The target is an antibiotic biosynthesis monooxygenase from Tessaracoccus, or possibly one domain of it.

Target sequence: MITFIRFRNGDELLTELEAVAEYWRTKPGNISVELVRSVDEPSLMALIGRWENIGSYRRALGGQEGKLLLTPVLLHAVDEPTAYLPLGEAEAPLTF

Starting antibody Fv, with the heavy chain (HC) and light chain (LC) each numbered sequentially: VH: EVKLHQSGAELVNPGASVKISCKAPGYTPTNNFIEWVKQRPGHGLEWIGEIDLSNGETNYNEKFKDKATFTADTSSNTAYMQLSSLTSDDSAVYYCAKDLFVYWGQGTTVTVSS VL: DIELTQSPSSMYASLGERVTITCKASQDVDNNLNWFQQKPGKSPKTLIYHAKFLFDGVPSRFSGSGSGQDYSLIISSLEFEDMGIYYCLQESPSSATFGGGTKLELK

Co-folded model of the target and the binder:
């Protein structure tokens, strides 16, 4: 599954966004995380993640280790849907 | 807009228990901790503890570990706090909060009758 | 546990005045310190998180500074709507502590 999280003025958060990306790359079920910039709006940044399933992404949001690292950064995220399934795939029920 | 919705006001007898609910909106891209806070007139804000809705992990302020019990229903995205053995010192407004206290519920007033 | 000492506990200030509220932690909190405003009968509202970051929709006259054990909330030019009670909060991975609060009143 794919995550796509946008940050307005994300160029002001580059170090923090890189830290989030590196943290998520260590999490079980992460396939990749890329930090990217819009060509049309240079301050608009995004984290693009690929995950084995939605459960692996949900678990990577939780836990005490990530609480203080993730939340201050993710509070800058645009308030919109961020998690996507590739077309043609059925979502398995979430398990924790 | 993220809004946390708490259950209504409670008037209870000393020695009773009360259970307060806090419903988070659907999915958000942030962490899954729900924080609980007590506010008495003249005493400011006190952190009671927290529950991680993703795995049920709890952390309690030592002062409240024998007073408060946290549970959750992940299917409804709802956290609960039970307060036991109520005394007049437990009369307060109780808040839930999320995302490092950025989002707050409206508060639940608990009044312990004398 | 970490203790937060807020100063002053209350103050009077005039419109347009620069206001500074301080929060001293009993140990280094590594900028994991937030500032809130609370008006009577309302839930607290976030002003500043992680010591210095202004939350969305908060006026730019608010700012946060400090590091280690010593933190400040600054209102560059006081407005009437800024009256209320201000709290600092420290967060650790498994606990949190609020300051005692600072009541800000119009002179």
């Amino acid at each position: 599954m794919i995550t796509f999280i946008r940050f307005r003025n994300g160029d002001e958060l580059l170090t923090e966004l890189e830290a989030v990306a590196e943290y998520w790359r260590t999490k079980p079920g992460n396939i990749s995380v890329e930090l990217v910039r819009s060509v049309d709006e240079p301050s608009l940044m995004a984290l693009i993640g690929r995950w084995e399933n939605i459960g692996s992404y949900r678990r990577a949001l939780g836990g005490q280790e990530g609480k203080l690292l993730l939340t201050p950064v993710l509070l800058h995220a645009v308030d919109e849907p961020t998690a996507y399934l590739p077309l043609g795939e059925a979502e398995a029920p979430l398990t924790f | 807009e993220v809004k946390l919705h708490q259950s209504g006001a409670e008037l209870v007898n000393p020695g009773a228990s009360v259970k307060i609910s806090c419903k988070a909106p659907g999915y958000t891209p942030t962490n899954n901790f729900i924080e609980w806070v007590k506010q008495r007139p003249g005493h400011g804000l006190e952190w009671i503890g927290e529950i991680d809705l993703s795995n049920g992990e709890t952390n309690y302020n030592e002062k409240f570990k024998d007073k408060a019990t946290f549970t959750a229903d992940t299917s409804s995205n709802t956290a609960y706090m039970q307060l036991s053995s109520l005394t007049s010192d437990d009369s307060a407004v109780y808040y839930c909060a999320k995302d490092l206290f950025v989002y707050w519920g409206q508060g639940t007033t608990v009044t312990v009758s004398s | 546990d970490i203790e937060l000492t807020q100063s002053p506990s209350s103050m009077y200030a005039s419109l347009g005045e620069r206001v500074t509220i301080t929060c001293k932690a009993s140990q280094d909190v590594d900028n994991n310190l937030n500032w809130f405003q609370q008006k009577p009968g309302k839930s607290p509202k976030t002003l500043i998180y992680h010591a210095k970051f202004l939350f969305d929709g908060v006026p730019s006259r608010f700012s946060g500074s400090g590091s280690g054990q010593d933190y400040s909330l600054i209102i560059s030019s006081l407005e009437f709507e800024d009256m209320g009670i201000y709290y600092c909060l420290q967060e650790s991975p498994s606990s949190a502590t609020f300051g005692g609060g600072t009541k800000l009143e119009l002179k």

All structures here are computed, and every effect on binding is a prediction drawn from the modelled interface, not a measurement.

The first candidate combines HC p.Pro29Ile in CDR-H1 with HC p.Asp99Ala in CDR-H3, and predicted affinity increases. The proline only grazes the target's Tyr57, Leu61, Leu74 and Thr82, whereas isoleucine settles against Leu74 and Thr82. The aspartate rests on target Thr71, which alanine only brushes. Better nonpolar packing or the removal of a charge could be responsible, but the two substitutions cannot be separated. Both enter the running best.

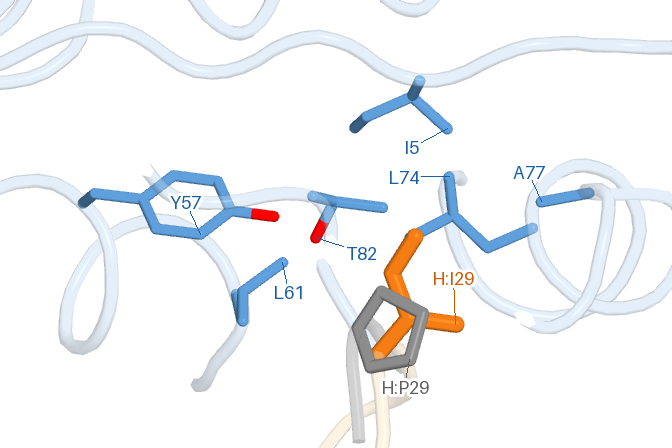
HC p.Pro29Ile near target Tyr57, Leu61, Leu74 and Thr82, with the old side chain in gray, the new one in orange and target residues in blue. Here and below, any dashes link polar atoms that lie close in one sampled model; only those that persist from model to model count as bonds in the text.

With HC p.Phe33His in CDR-H1, predicted affinity decreases. Phenylalanine lies across the target's Gly63, Gln64 and Lys67, while histidine keeps only Lys67. The smaller, more polar ring probably covers this surface less well, and the running best retains phenylalanine.

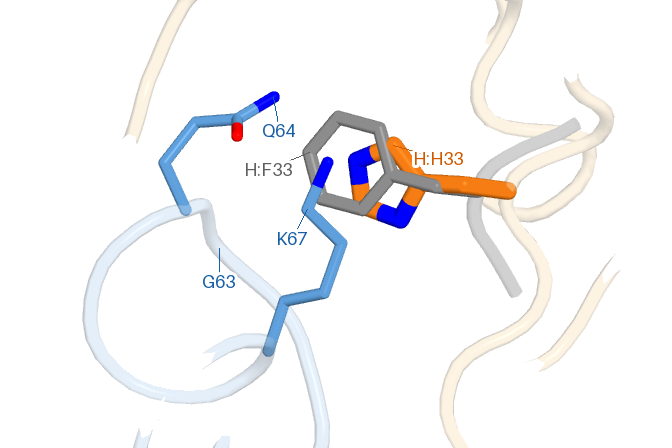
HC p.Phe33His with target Gly63, Gln64 and Lys67.

LC p.Glu91Leu in CDR-L3 increases predicted affinity. The glutamate forms a salt bridge with target Lys67 and leans on target Leu68; leucine makes only light contact with Leu68. HC Glu35 also loses its salt bridge to Lys67, while HC Leu100 gains contact with Leu68 and HC Thr30 with target Leu74. One reading is that burying a carboxylate beside a nonpolar patch costs more than its salt bridge returns. The leucine is carried forward.

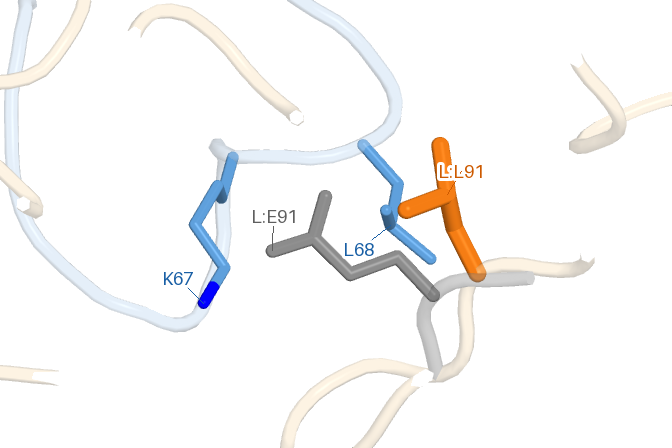
LC p.Glu91Leu with target Lys67 and Leu68.

Predicted affinity decreases with HC p.Val102Phe in CDR-H3. Both side chains sit against target Leu75, but LC Tyr49 loses its packing with target Leu75 and His76, and LC His50 comes away from target Pro72. The larger ring may crowd the neighboring light chain out of place, so valine stays.

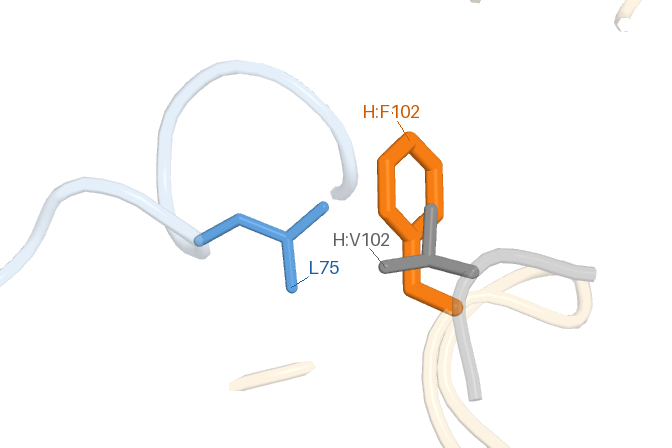
HC p.Val102Phe with target Leu75.

Pairing LC p.Asn32Leu in CDR-L1 with LC p.Phe53Tyr in CDR-L2 brings a large decrease in predicted affinity. Asparagine fits against target Leu68, which leucine scarcely reaches. Phenylalanine contacts the target's Leu13 and His76, while tyrosine holds only His76. Both positions give up packing, so either could account for the drop, and neither substitution is kept.

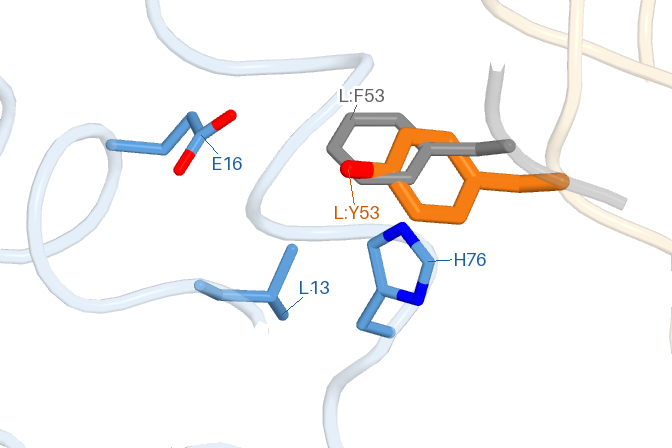
LC p.Phe53Tyr with target Leu13, Glu16 and His76.

HC p.Asn59Asp in CDR-H2 leaves predicted affinity essentially unchanged. The asparagine's hydrogen bond to target Gln64 fades to a glancing contact, and HC Glu50 forms a hydrogen bond with Gln64 instead. That exchange may offset the loss. The running best stays as it is.

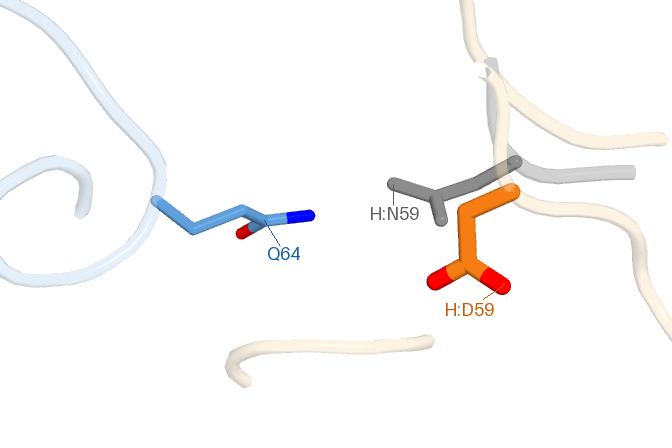
HC p.Asn59Asp with target Gln64.

For the framework substitution LC p.Tyr49Ile, predicted affinity decreases sharply. Tyrosine spans the target's Pro72, Leu75 and His76 and hydrogen-bonds to His76. Isoleucine, with neither ring nor hydroxyl, reaches only Leu75. New packing by HC Thr30, HC Leu100 and LC Pro93 apparently cannot compensate, and the tyrosine remains.

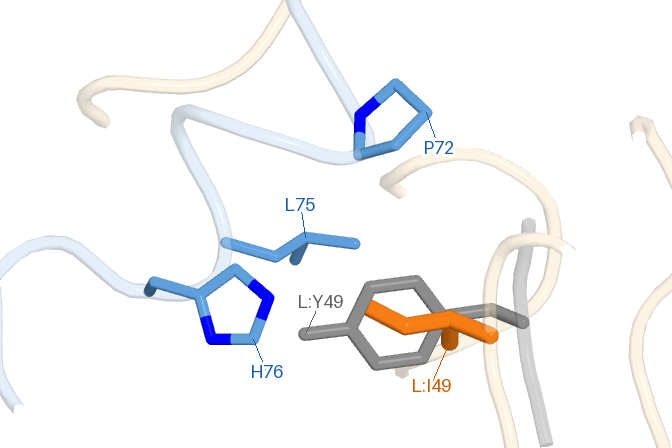
LC p.Tyr49Ile with target Pro72, Leu75 and His76.

The candidate carrying LC p.Pro93Tyr in CDR-L3 shows a decrease in predicted affinity. The proline nestles against target Leu68, and its backbone hydrogen-bonds to the target's Gln64 and Lys67. Tyrosine trades all this for packing against Gln64. Proline's rigidity probably holds the loop where its backbone can make those bonds, and it stays in the running best.

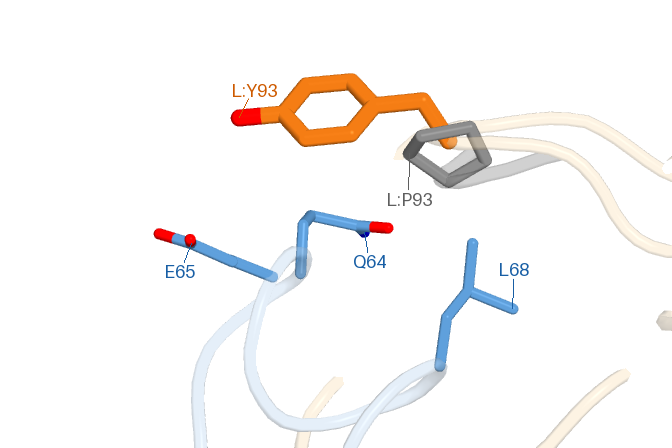
LC p.Pro93Tyr with target Gln64, Glu65 and Leu68.

LC p.Asn32Trp decreases predicted affinity by a wide margin. Tryptophan keeps the asparagine's contact with target Leu68 and extends to target Pro72. Elsewhere, however, LC Phe53 loses target Leu13, HC Thr30 loses target Leu74, and HC Glu50 replaces HC Asn59 in bonding to target Gln64. The bulky ring may shift how the whole Fv sits, gaining local contact at the expense of the wider fit. It is not kept.

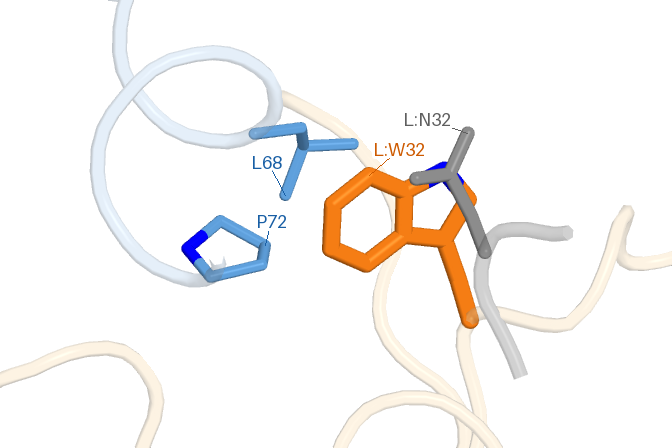
LC p.Asn32Trp with target Leu68 and Pro72.

An increase in predicted affinity follows HC p.Phe101Ile in CDR-H3. Neither side chain makes lasting contact with the target, so direct contacts do not explain the result. LC Asp56 gains a salt bridge with target Arg8, and HC Asn59 loses its hydrogen bond to target Gln64, which may reflect a small rearrangement of the Fv. Isoleucine joins the running best.

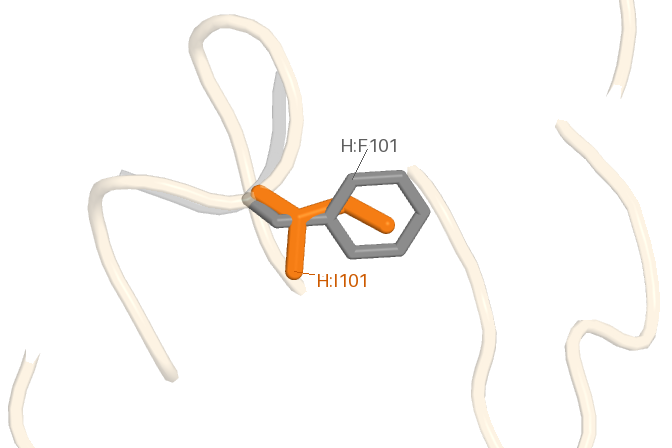
HC p.Phe101Ile, with no target residue close enough to be drawn.

When HC p.Val102Tyr is combined with LC p.Ser94Leu in CDR-L3, predicted affinity decreases steeply. Tyrosine contacts target Leu75, as valine does, and leucine lies against target Gln64, which serine only skims. Meanwhile HC Ile29, Thr30 and Asn31 lose contact with the target's Ala77, Leu74 and Lys67, respectively. The result agrees with the earlier aromatic substitution at HC 102, although the leucine may share responsibility. Both are dropped.

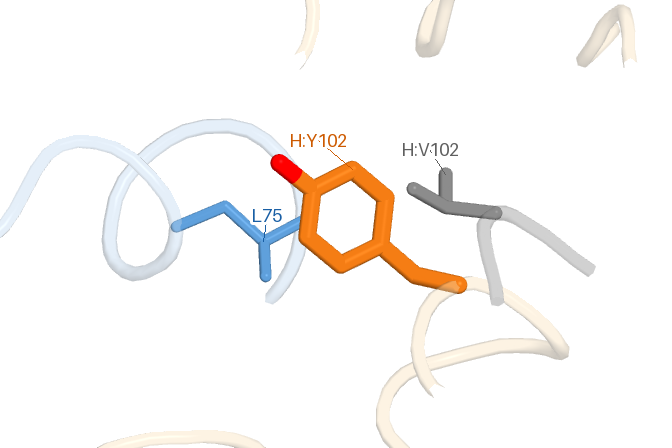
HC p.Val102Tyr with target Leu75.

HC p.Ile29Ser decreases predicted affinity. In the running best, isoleucine fills a largely nonpolar pocket formed by the target's Ile5, Leu61, Leu74, Ala77 and Thr82. Serine only brushes Leu61 and Leu74, and the salt bridge from LC Asp56 to target Arg8 also disappears. A small polar side chain presumably leaves the pocket underfilled, so isoleucine is retained.

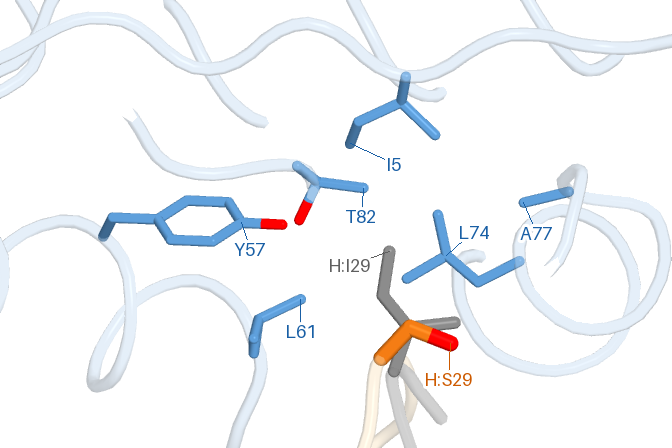
HC p.Ile29Ser with target Ile5, Tyr57, Leu61, Leu74, Ala77 and Thr82.

A large decrease in predicted affinity comes with LC p.Phe53Lys. Lysine has only faint contact with the target's Leu13 and His76, where the phenyl ring sits firmly, and neighboring LC Lys52 loses its salt bridge to target Glu16. Despite the acidic target residues nearby, this spot seems to suit a nonpolar ring better than a positive charge. The running best is unchanged.

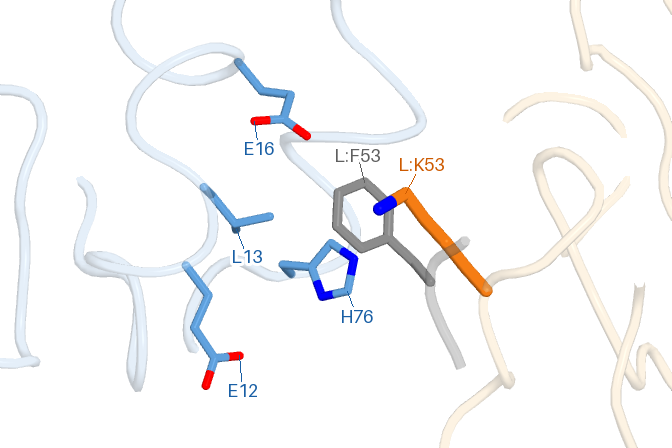
LC p.Phe53Lys with target Glu12, Leu13, Glu16 and His76.

With LC p.Phe53Gly, predicted affinity decreases markedly. Removing the side chain abolishes its contacts with target Leu13 and His76, and LC Tyr49 also loses its packing against target Pro72 and His76. Because glycine adds neither bulk nor charge, the result suggests that the ring itself matters, perhaps partly as a support for LC Tyr49. Phenylalanine stays.

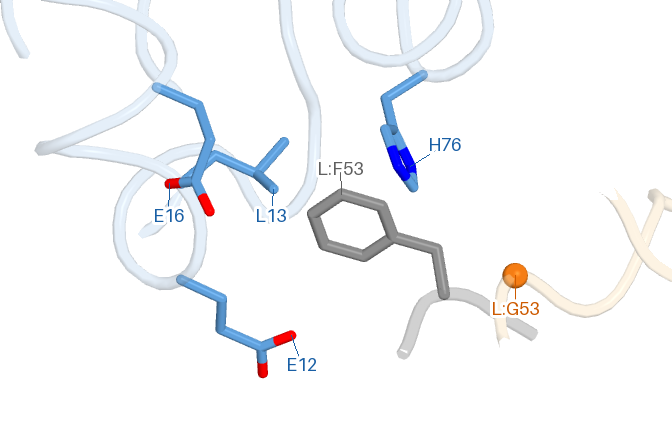
LC p.Phe53Gly with target Glu12, Leu13, Glu16 and His76.

Predicted affinity decreases for HC p.Ile29Val. Valine keeps the target's Ile5 and Leu74 but loses Leu61, Ala77 and Thr82, and the salt bridge between LC Asp56 and target Arg8 is lost too. Valine is just one carbon smaller, so the pocket appears to need isoleucine's reach as well as its nonpolar character. The substitution is set aside.

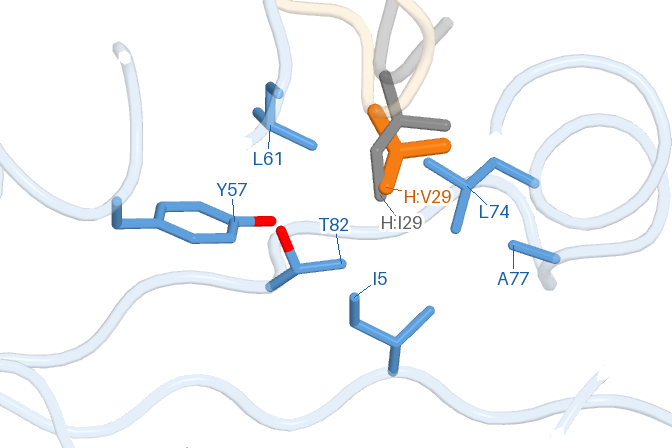
HC p.Ile29Val with target Ile5, Tyr57, Leu61, Leu74, Ala77 and Thr82.

LC p.Ser94Asn makes no clear difference to predicted affinity. Asparagine turns the serine's marginal contact with target Gln64 into a hydrogen bond, which may be worth little more than the bonds to water it replaces. The running best keeps serine.

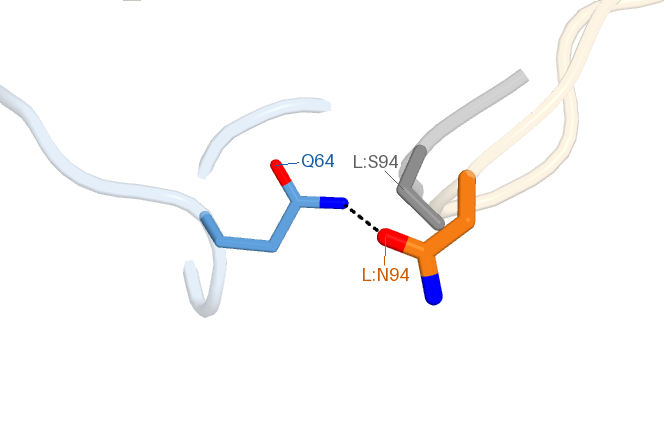
LC p.Ser94Asn with target Gln64.

The overall best design carries HC p.Pro29Ile, HC p.Asp99Ala, HC p.Phe101Ile and LC p.Glu91Leu. Its predicted affinity is far higher than that of the starting Fv, and its interface is modelled with confidence.

Final sequence: VH: EVKLHQSGAELVNPGASVKISCKAPGYTITNNFIEWVKQRPGHGLEWIGEIDLSNGETNYNEKFKDKATFTADTSSNTAYMQLSSLTSDDSAVYYCAKALIVYWGQGTTVTVSS VL: DIELTQSPSSMYASLGERVTITCKASQDVDNNLNWFQQKPGKSPKTLIYHAKFLFDGVPSRFSGSGSGQDYSLIISSLEFEDMGIYYCLQLSPSSATFGGGTKLELK

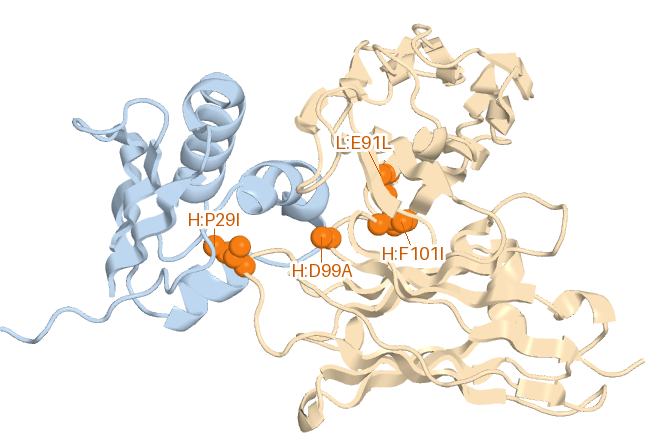
The whole final complex, with the target in pale blue, the binder in pale orange and the side chains that differ from the start as orange spheres.

Against this target, the predictions favor close nonpolar packing along the helical surface from Gln64 to His76 and the patches beside it. They favor isoleucine at HC 29 for the pocket around target Leu74, and phenyl rings at HC 33, over target Gly63, Gln64 and Lys67, and at LC 53, against target Leu13 and His76. LC 49 is best served by tyrosine, which both packs against and hydrogen-bonds to target His76. Compact residues suit the positions in between: valine at HC 102 on target Leu75, and asparagine at LC 32 and proline at LC 93 on target Leu68. Leucine is preferred to glutamate at LC 91, and isoleucine to phenylalanine at HC 101, which acts without direct contact.

The modelled interface retains salt bridges from HC Glu50, LC Lys52 and LC Asp56 to the target's Lys67, Glu16 and Arg8, respectively, while adding or exchanging a hydrogen bond to target Gln64 makes little predicted difference. The predictions argue against shrinking HC 29, replacing the rings at HC 33, LC 49 or LC 53, and placing bulky aromatics at HC 102, LC 32 or LC 93.